The target is a Halobacterial output domain-containing protein from Haladaptatus.

Target sequence: MNNQSNMGKSERAICQFEGNDRPSETVLEAVATVEETEPWNLQPPLYGSLDPDALDSLLMSETPPEQVAFAYLGHDVTVGCDGHVIVE

Starting nanobody, numbered sequentially along the chain: QVQLVESGGGLVQAGGSLRLSCAASGITFRIFAMGWYRQAPGKERELVAGIRIRKGKPYYADSVKGRFTISRDNAKNTVYLQMNSLKPEDTAVYYCAAYVHSRDEYFYWGQGTQVTVSS

Co-folded model of the target and the binder:
């Protein structure tokens, strides 16, 4: 795919997460920040709301969606394939 | 079977140092974080230090910041707690713990190792 034909941004937007983190791990860090606690204090675990391995596989696939949205601990969570997580 | 085995506890004078180790075995899935909790007689178990396994990001309770250092050796599935400048208030049973966010059984405990700091 060529950047000049609309696809140039997609090569960096193909779901790369910093620091060897996976999407599900980034979600935990983001929610913990909003909750003002450490990720391992979050209960119930993410598994109960959304399968973390499935989330990771989807966003790290060859053709990921641009983002995934779900509810967790009373928050609306959006995680993008660019590593961006919004917790509302 | 996941097992967490602590070592390195013992008796030490105030101001002294100890190094705790926790080796994890039987792991067939990703561990998000490992760390150390402690429980003194009559008190609730409290988090002392934790570390993100993939990222290496440490966390410390305020009471131990600057004195304790947590680290990991992923090749050995082991975390360490270097405890310096120990105080009698640090006396407790120290438990290794592992947190796994991708499973129903998400928290695993070791059997504990006693740390006693004499004044």
């Amino acid at each position: 795919m060529n950047n000049q034909s609309n696809m140039g941004k997609s090569e960096r937007a193909i779901c790369q997460f910093e620091g060897n983190d996976r999407p599900s791990e980034t979600v935990l860090e983001a929610v913990a920040t909003v909750e003002e606690t450490e990720p391992w204090n979050l209960q119930p675990p993410l598994y109960g709301s959304l399968d973390p391995d499935a989330l990771d596989s989807l966003l790290m696939s060859e053709t990921p969606p641009e983002q995934v949205a779900f509810a967790y601990l009373g928050h609306d969570v959006t995680v993008g394939c660019d590593g961006h997580v919004i917790v509302e | 079977q996941v097992q967490l085995v602590e070592s390195g506890g013992g008796l030490v004078q105030a101001g002294g140092s100890l190094r705790l180790s926790c080796a994890a075995s039987g792991i067939t899935f990703r561990i998000f974080a490992m760390g150390w909790y402690r429980q003194a007689p009559g008190k609730e178990r409290e988090l002392v230090a934790g570390i993100r396994i993939r990222k290496g990001k440490p966390y410390y309770a305020d009471s131990v910041k600057g004195r304790f250092t947590i680290s990991r050796d992923n090749a050995k599935n082991t975390v360490y707690l270097q405890m310096n400048s120990l105080k009698p208030e640090d006396t407790a049973v120290y438990y290794c713990a592992a947190y796994v966010h991708s499973r129903d059984e998400y928290f695993y405990w070791g059997q504990g190792t006693q740390v006693t700091v004499s004044s």

All structures and outcomes here came from structure prediction, and binding was never measured.

The first variant carried Y99→K in CDR3, and the modelled interface deteriorated sharply. Y99 had packed against the target's W40 and hydrogen-bonded to the backbone of its L42. With lysine, the nanobody could not be placed reliably, which suggested that a flexible, charged chain was a poor substitute for a ring beside the tryptophan.

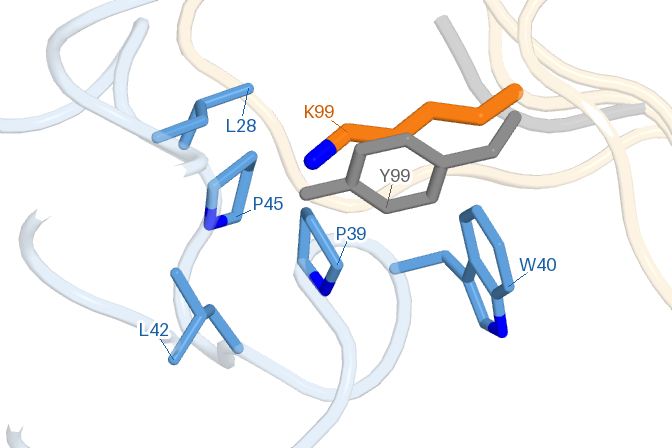
Y99→K laid onto the earlier design's pose near target W40 and L42, with the old side chain gray, the new one orange and target residues blue. These views use one predicted model apiece and draw its polar contacts as dashes; the text follows the consensus of the predictions, so the two can differ.

With R52→L in CDR2, the modelled interface improved. The arginine had formed salt bridges with the target's D21, E25 and E29 and lain against its W40. Leucine gave up the salt bridges and packed on E29 and W40, while the binder's K55 gained contact with target E29, and its Y59 with target P39. A compact hydrophobic group apparently suited the edge of the tryptophan better than a charge. This became the best design so far.

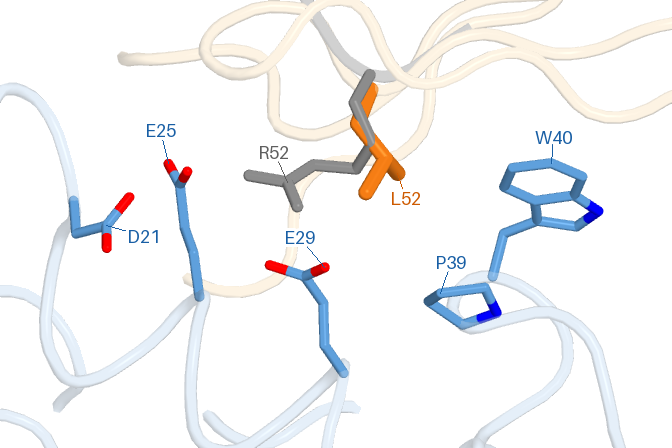
R52→L with target D21, E25, E29, P39 and W40.

Y59→S + H101→K + Y106→A made the modelled interface deteriorate. Serine only grazed the target's E38, where Y59 had covered E38, P39 and W40. K101 kept the hydrogen bond to target S24 and paired with E25 and D56, but lost the histidine's packing on L28 and P52. Alanine dropped Y106's contacts with target Q43 and P45. The new salt bridges did not seem to repay the lost packing, though no single mutation could be blamed.

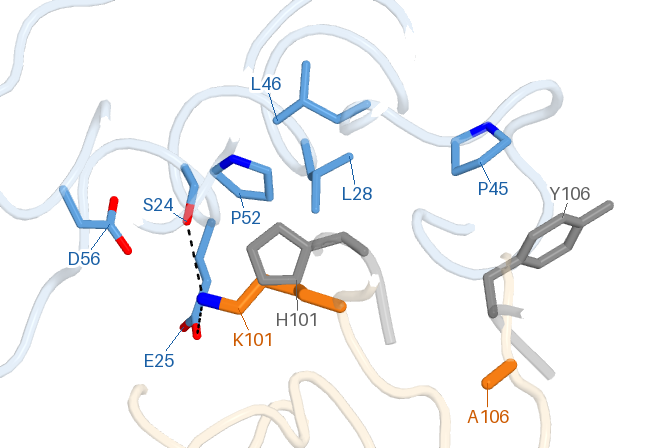
H101→K and Y106→A with target S24, E25, L28, P45, P52 and D56.

F32→I + L52→F + Y99→E caused a severe deterioration of the modelled interface, leaving no dependable binding arrangement. F32 in CDR1 had rested on the target's E25, L28 and P39, and both L52 and Y99 on its W40. A charge at binder position 99 was again a suspect, but the other mutations reshaped the same patch.

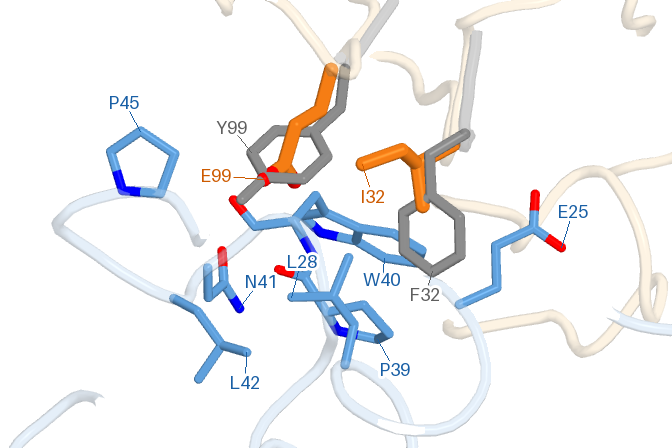
Y99→E and F32→I with target E25, L28, P39, W40 and L42.

After R30→E + Y59→I + F107→Y, the modelled interface also deteriorated greatly. R30's salt bridges with the target's D53 and D56 gave way to a glutamate close to D53, a probable repulsion. I59 still touched target E38 and W40 but missed P39. Y107 kept the packing on W40 and added a hydrogen bond to its backbone. The charge reversal was a plausible cause, although it was not tested alone.

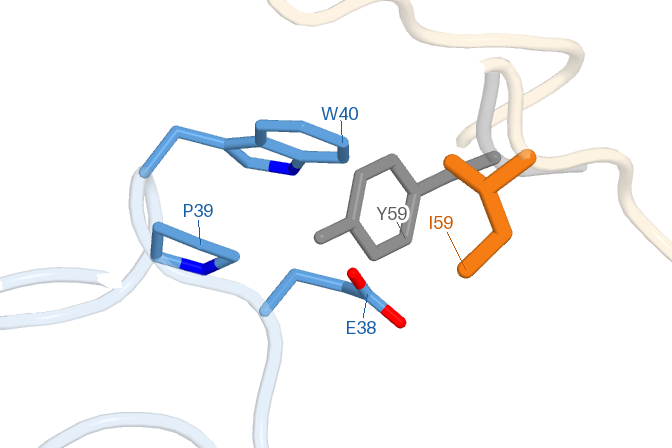
Y59→I with target E38, P39 and W40.

Y99→F left the modelled interface essentially unchanged. Phenylalanine still packed on the target's W40 but could not hydrogen-bond to its L42, and the binder's H101 lost contact with target S24. Set beside the lysine and glutamate variants, this suggested that the ring mattered and the hydroxyl was dispensable. The best design so far kept its tyrosine.

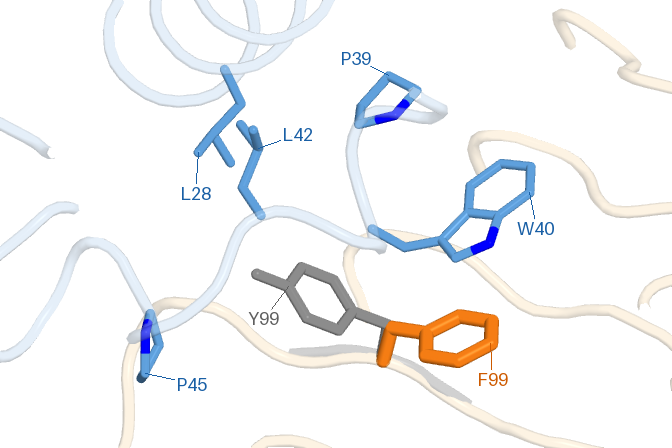
Y99→F with target L28, P39, W40 and L42.

With R54→A in CDR2, the modelled interface deteriorated. The arginine had stretched along the target's N20, R22 and E25, hydrogen-bonding to the N20 backbone and forming a salt bridge with E25. Alanine had only packing on R22 and a hydrogen bond from its own backbone to E25. The arginine's polar contacts appeared to outweigh the cost of sitting near the positive R22.

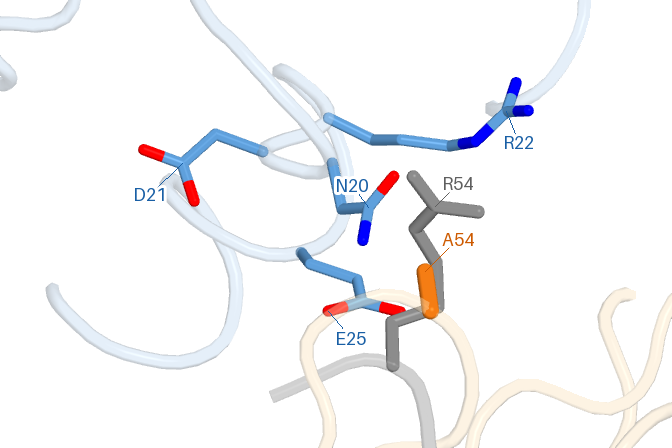
R54→A with target N20, D21, R22 and E25.

The modelled interface deteriorated with K57→N. This CDR2 lysine had only brushed the target's E29, and asparagine made no lasting contact. The binder's Y59 also slipped off target P39. So light a contact explained little, though the lysine may have contributed longer-range attraction to the acidic surface.

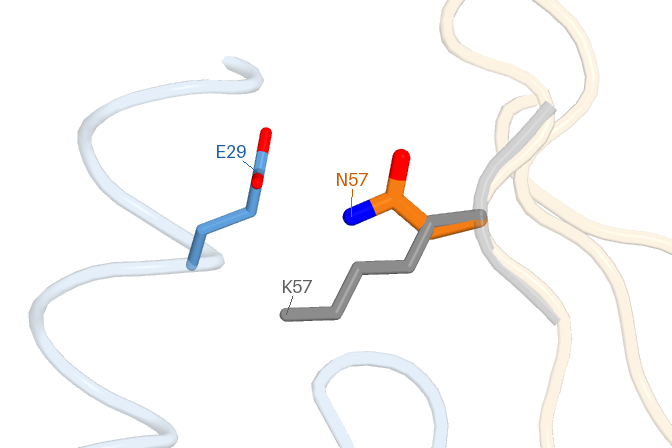
K57→N with target E29.

G50→L likewise brought a deterioration of the modelled interface. Glycine had scarcely met the target's W40, and leucine packed against it. However, the binder's L47 lost W40, and its L52 lost both W40 and E29. The added side chain probably crowded the space that let those neighbours reach the target.

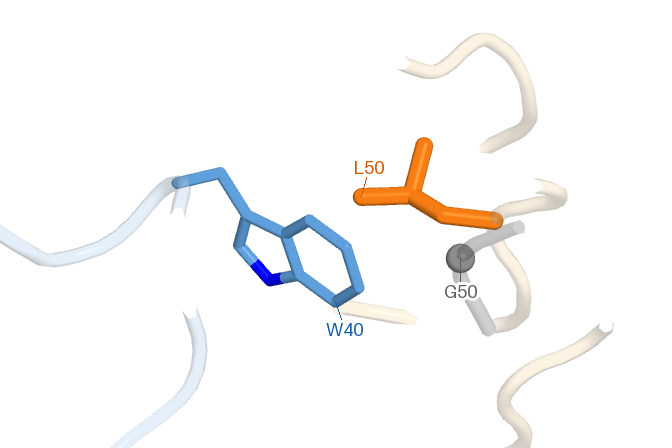
G50→L with target W40.

R54→Y made the modelled interface deteriorate markedly. Tyrosine packed on the target's R22 and E25, with a backbone hydrogen bond to E25, but lacked the arginine's salt bridge and its bond to N20. Farther away, the binder's H101 lost its hydrogen bonds to target S24 and Y47. Neither a small residue nor an aromatic one had replaced R54, which pointed to a need for its charge and flexible reach.

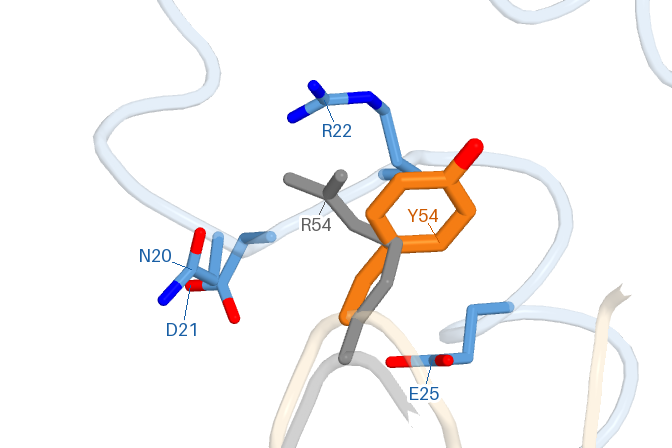
R54→Y with target N20, D21, R22 and E25.

For R103→T in CDR3, the modelled interface held about steady. Arginine had only skimmed the target's P45 and Y47, and threonine skimmed Y47 alone, as expected of a peripheral position. The mutation was not kept.

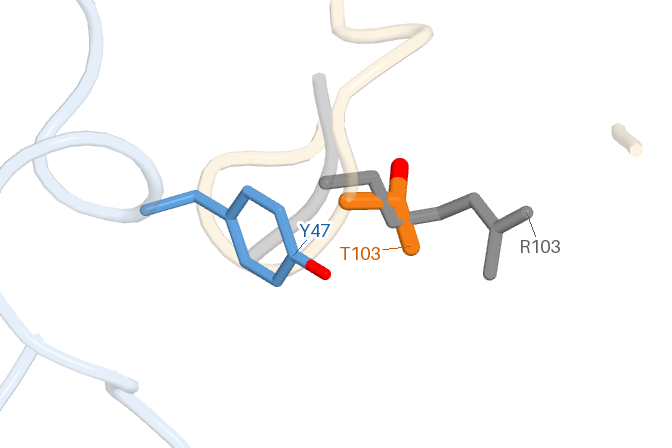
R103→T with target Y47.

R103→K made no appreciable difference to the modelled interface and was also left behind. Lysine packed on the target's Y47 more closely than arginine had. In both position 103 variants, the binder's R30 lost its salt bridge with target D56 at no evident cost.

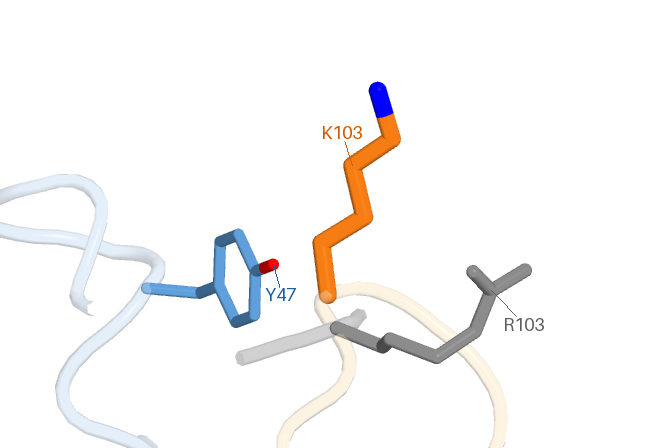
R103→K with target Y47.

With F29→S + Y99→F + H101→V, the modelled interface improved. S29 in CDR1 lightly touched the target's R22, where phenylalanine had made no consistent contact, and F99 stayed on its W40. Valine gave up the histidine's hydrogen bonds to target S24 and Y47 but kept the packing on L28 and P52, a nonpolar pair suited to a small hydrophobic residue. Since Y99→F alone had been neutral, the gain probably involved one or both of the other mutations. All three were carried forward in the new best design so far.

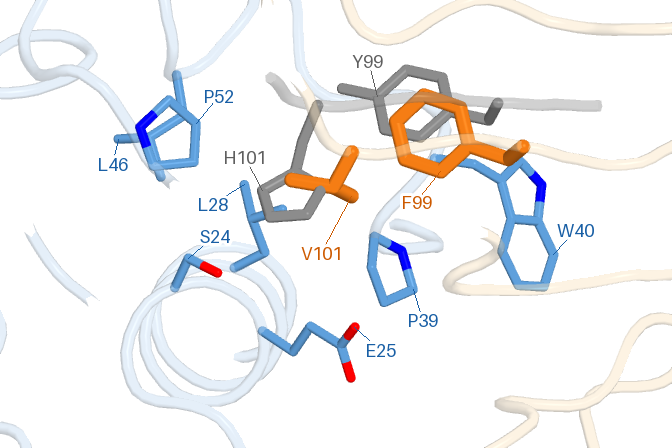
H101→V and Y99→F with target S24, L28, W40 and P52.

G50→T + I51→L + K55→N led to a steep deterioration of the modelled interface. Threonine packed on the target's W40, L51 lost the isoleucine's faint contact with it, and N55 lost the lysine's packing and salt bridge with target E29. The binder's framework L47 came away from target E38 and W40. This resembled the crowding inferred for G50→L, but the missing charge could also have contributed.

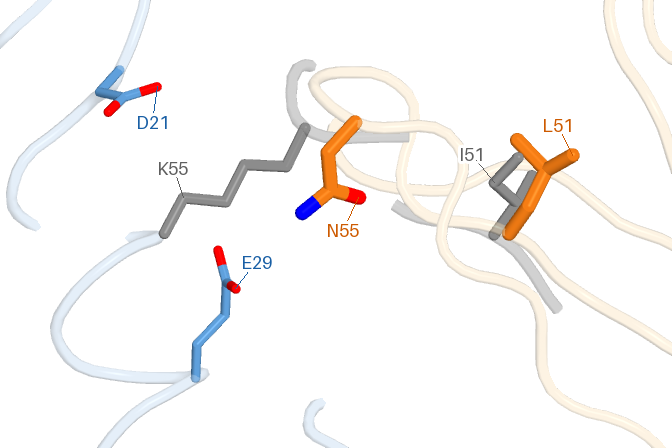
K55→N and I51→L with target D21 and E29.

The modelled interface improved with F107→G in CDR3. Phenylalanine had packed on the target's W40, and glycine made no stable contact. In exchange, the binder's F32 reached target W40 and its L52 reached target P39. Removing the ring may have let the tryptophan settle among the other binder residues, or allowed the loop to relax. This variant became the best design so far.

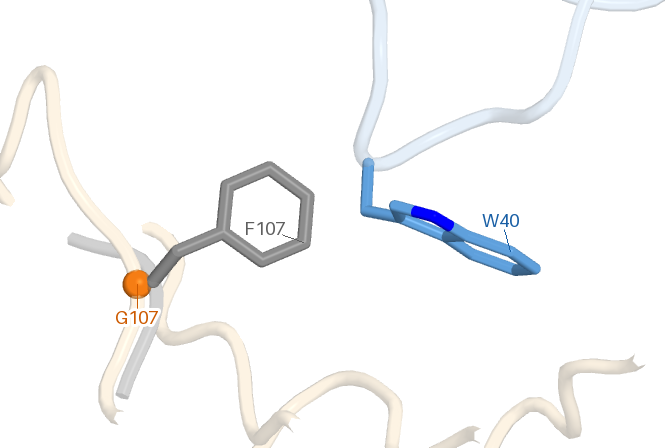
F107→G with target W40.

G50→N + K55→F + Y59→R made the modelled interface deteriorate drastically, and no trustworthy complex was predicted. Together the mutations filled the glycine's space beside the target's W40, removed the charge that paired with its E29, and replaced the ring covering its E38, P39 and W40. Their separate effects could not be resolved.

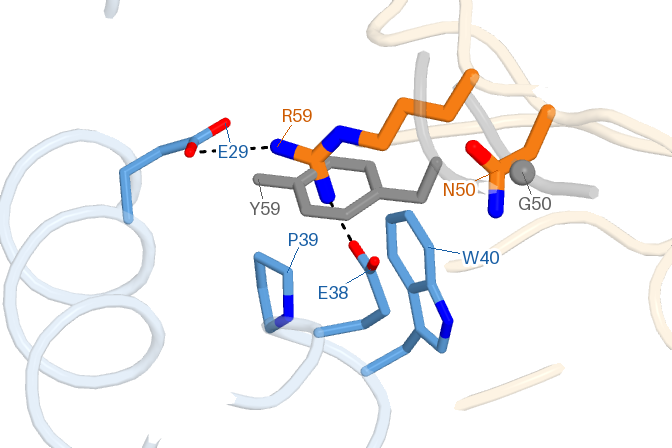
Y59→R and G50→N with target E29, E38, P39 and W40.

With K57→E + Y59→P + V101→N, the modelled interface deteriorated substantially. K57 had by then formed a salt bridge with the target's E29, which glutamate lost. Proline touched target E38 and W40 but not P39, and the binder's L47 lost E38 and W40. N101 kept the packing on target L28 and P52 and restored a hydrogen bond to S24, which was not enough to offset the losses.

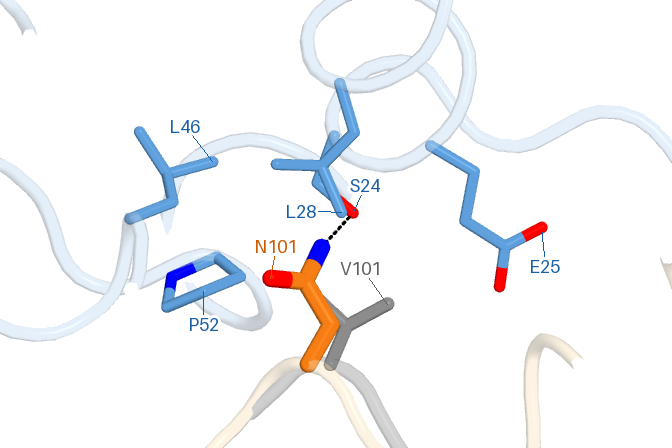
V101→N with target S24, E25, L28 and P52.

Y59→G produced a large deterioration of the modelled interface. Tyrosine had spanned the target's E38, P39 and W40, whereas glycine hardly reached E38 and W40. Other contacts went too: the binder's F32 packing and Y37 hydrogen bond with target W40, and its L47 packing on target E38. This single mutation suggested that the ring supported the whole arrangement around the tryptophan, consistent with the poorer results of every variant that replaced it.

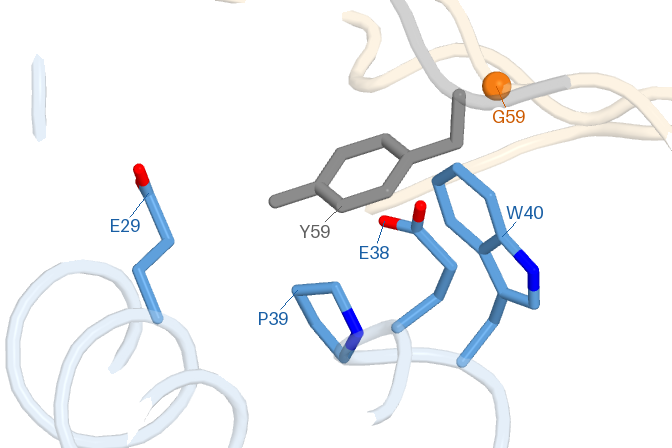
Y59→G with target E29, E38, P39 and W40.

The best design overall carried F29→S + R52→L + Y99→F + H101→V + F107→G. Its modelled interface was greatly improved over the start and was predicted with confidence.

Final sequence: QVQLVESGGGLVQAGGSLRLSCAASGITSRIFAMGWYRQAPGKERELVAGILIRKGKPYYADSVKGRFTISRDNAKNTVYLQMNSLKPEDTAVYYCAAFVVSRDEYGYWGQGTQVTVSS

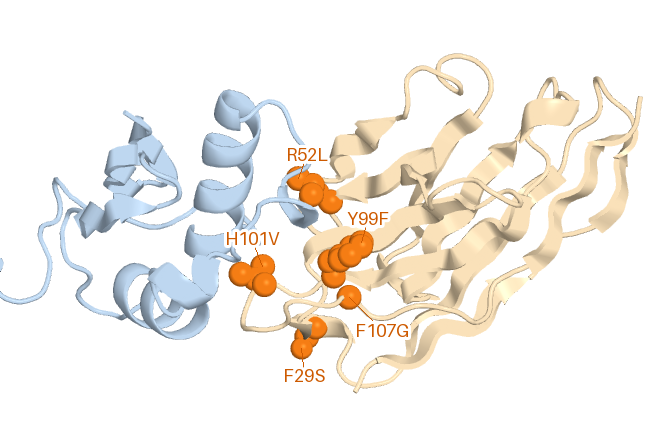
The whole final complex, with the target pale blue, the binder pale orange and the side chains that differ from the start as orange spheres.

The predictions favored a binder that enclosed the target's W40 and neighbouring P39 in a fitted, largely hydrophobic pocket. Binder F32, A33, L47, L52, Y59 and F99 lined it, with Y37 supplying a hydrogen bond. The clearest preferences were for tyrosine at 59, an aromatic ring at 99, and leucine over arginine at 52. Space counted too, with glycine favored at 50 and 107. Nearby, valine at 101 suited the target's L28 and P52, though its benefit was never isolated.

Around this core, the predictions favored positive side chains facing the target's acids: binder R54 at E25, K55 and K57 at E29, and R30 at D53. The evidence for R54 and K57 came from single mutations, and that for K55 and R30 only from combinations. Binder position 103 tolerated both substitutions tried.

The changes to avoid, by these predictions, were a charge at 99, a side chain at 50, loss of the ring at 59, and removal of the positive residues along the rim. An added contact was no guarantee of a better modelled interface, particularly when it displaced the residues already packed around the target's W40.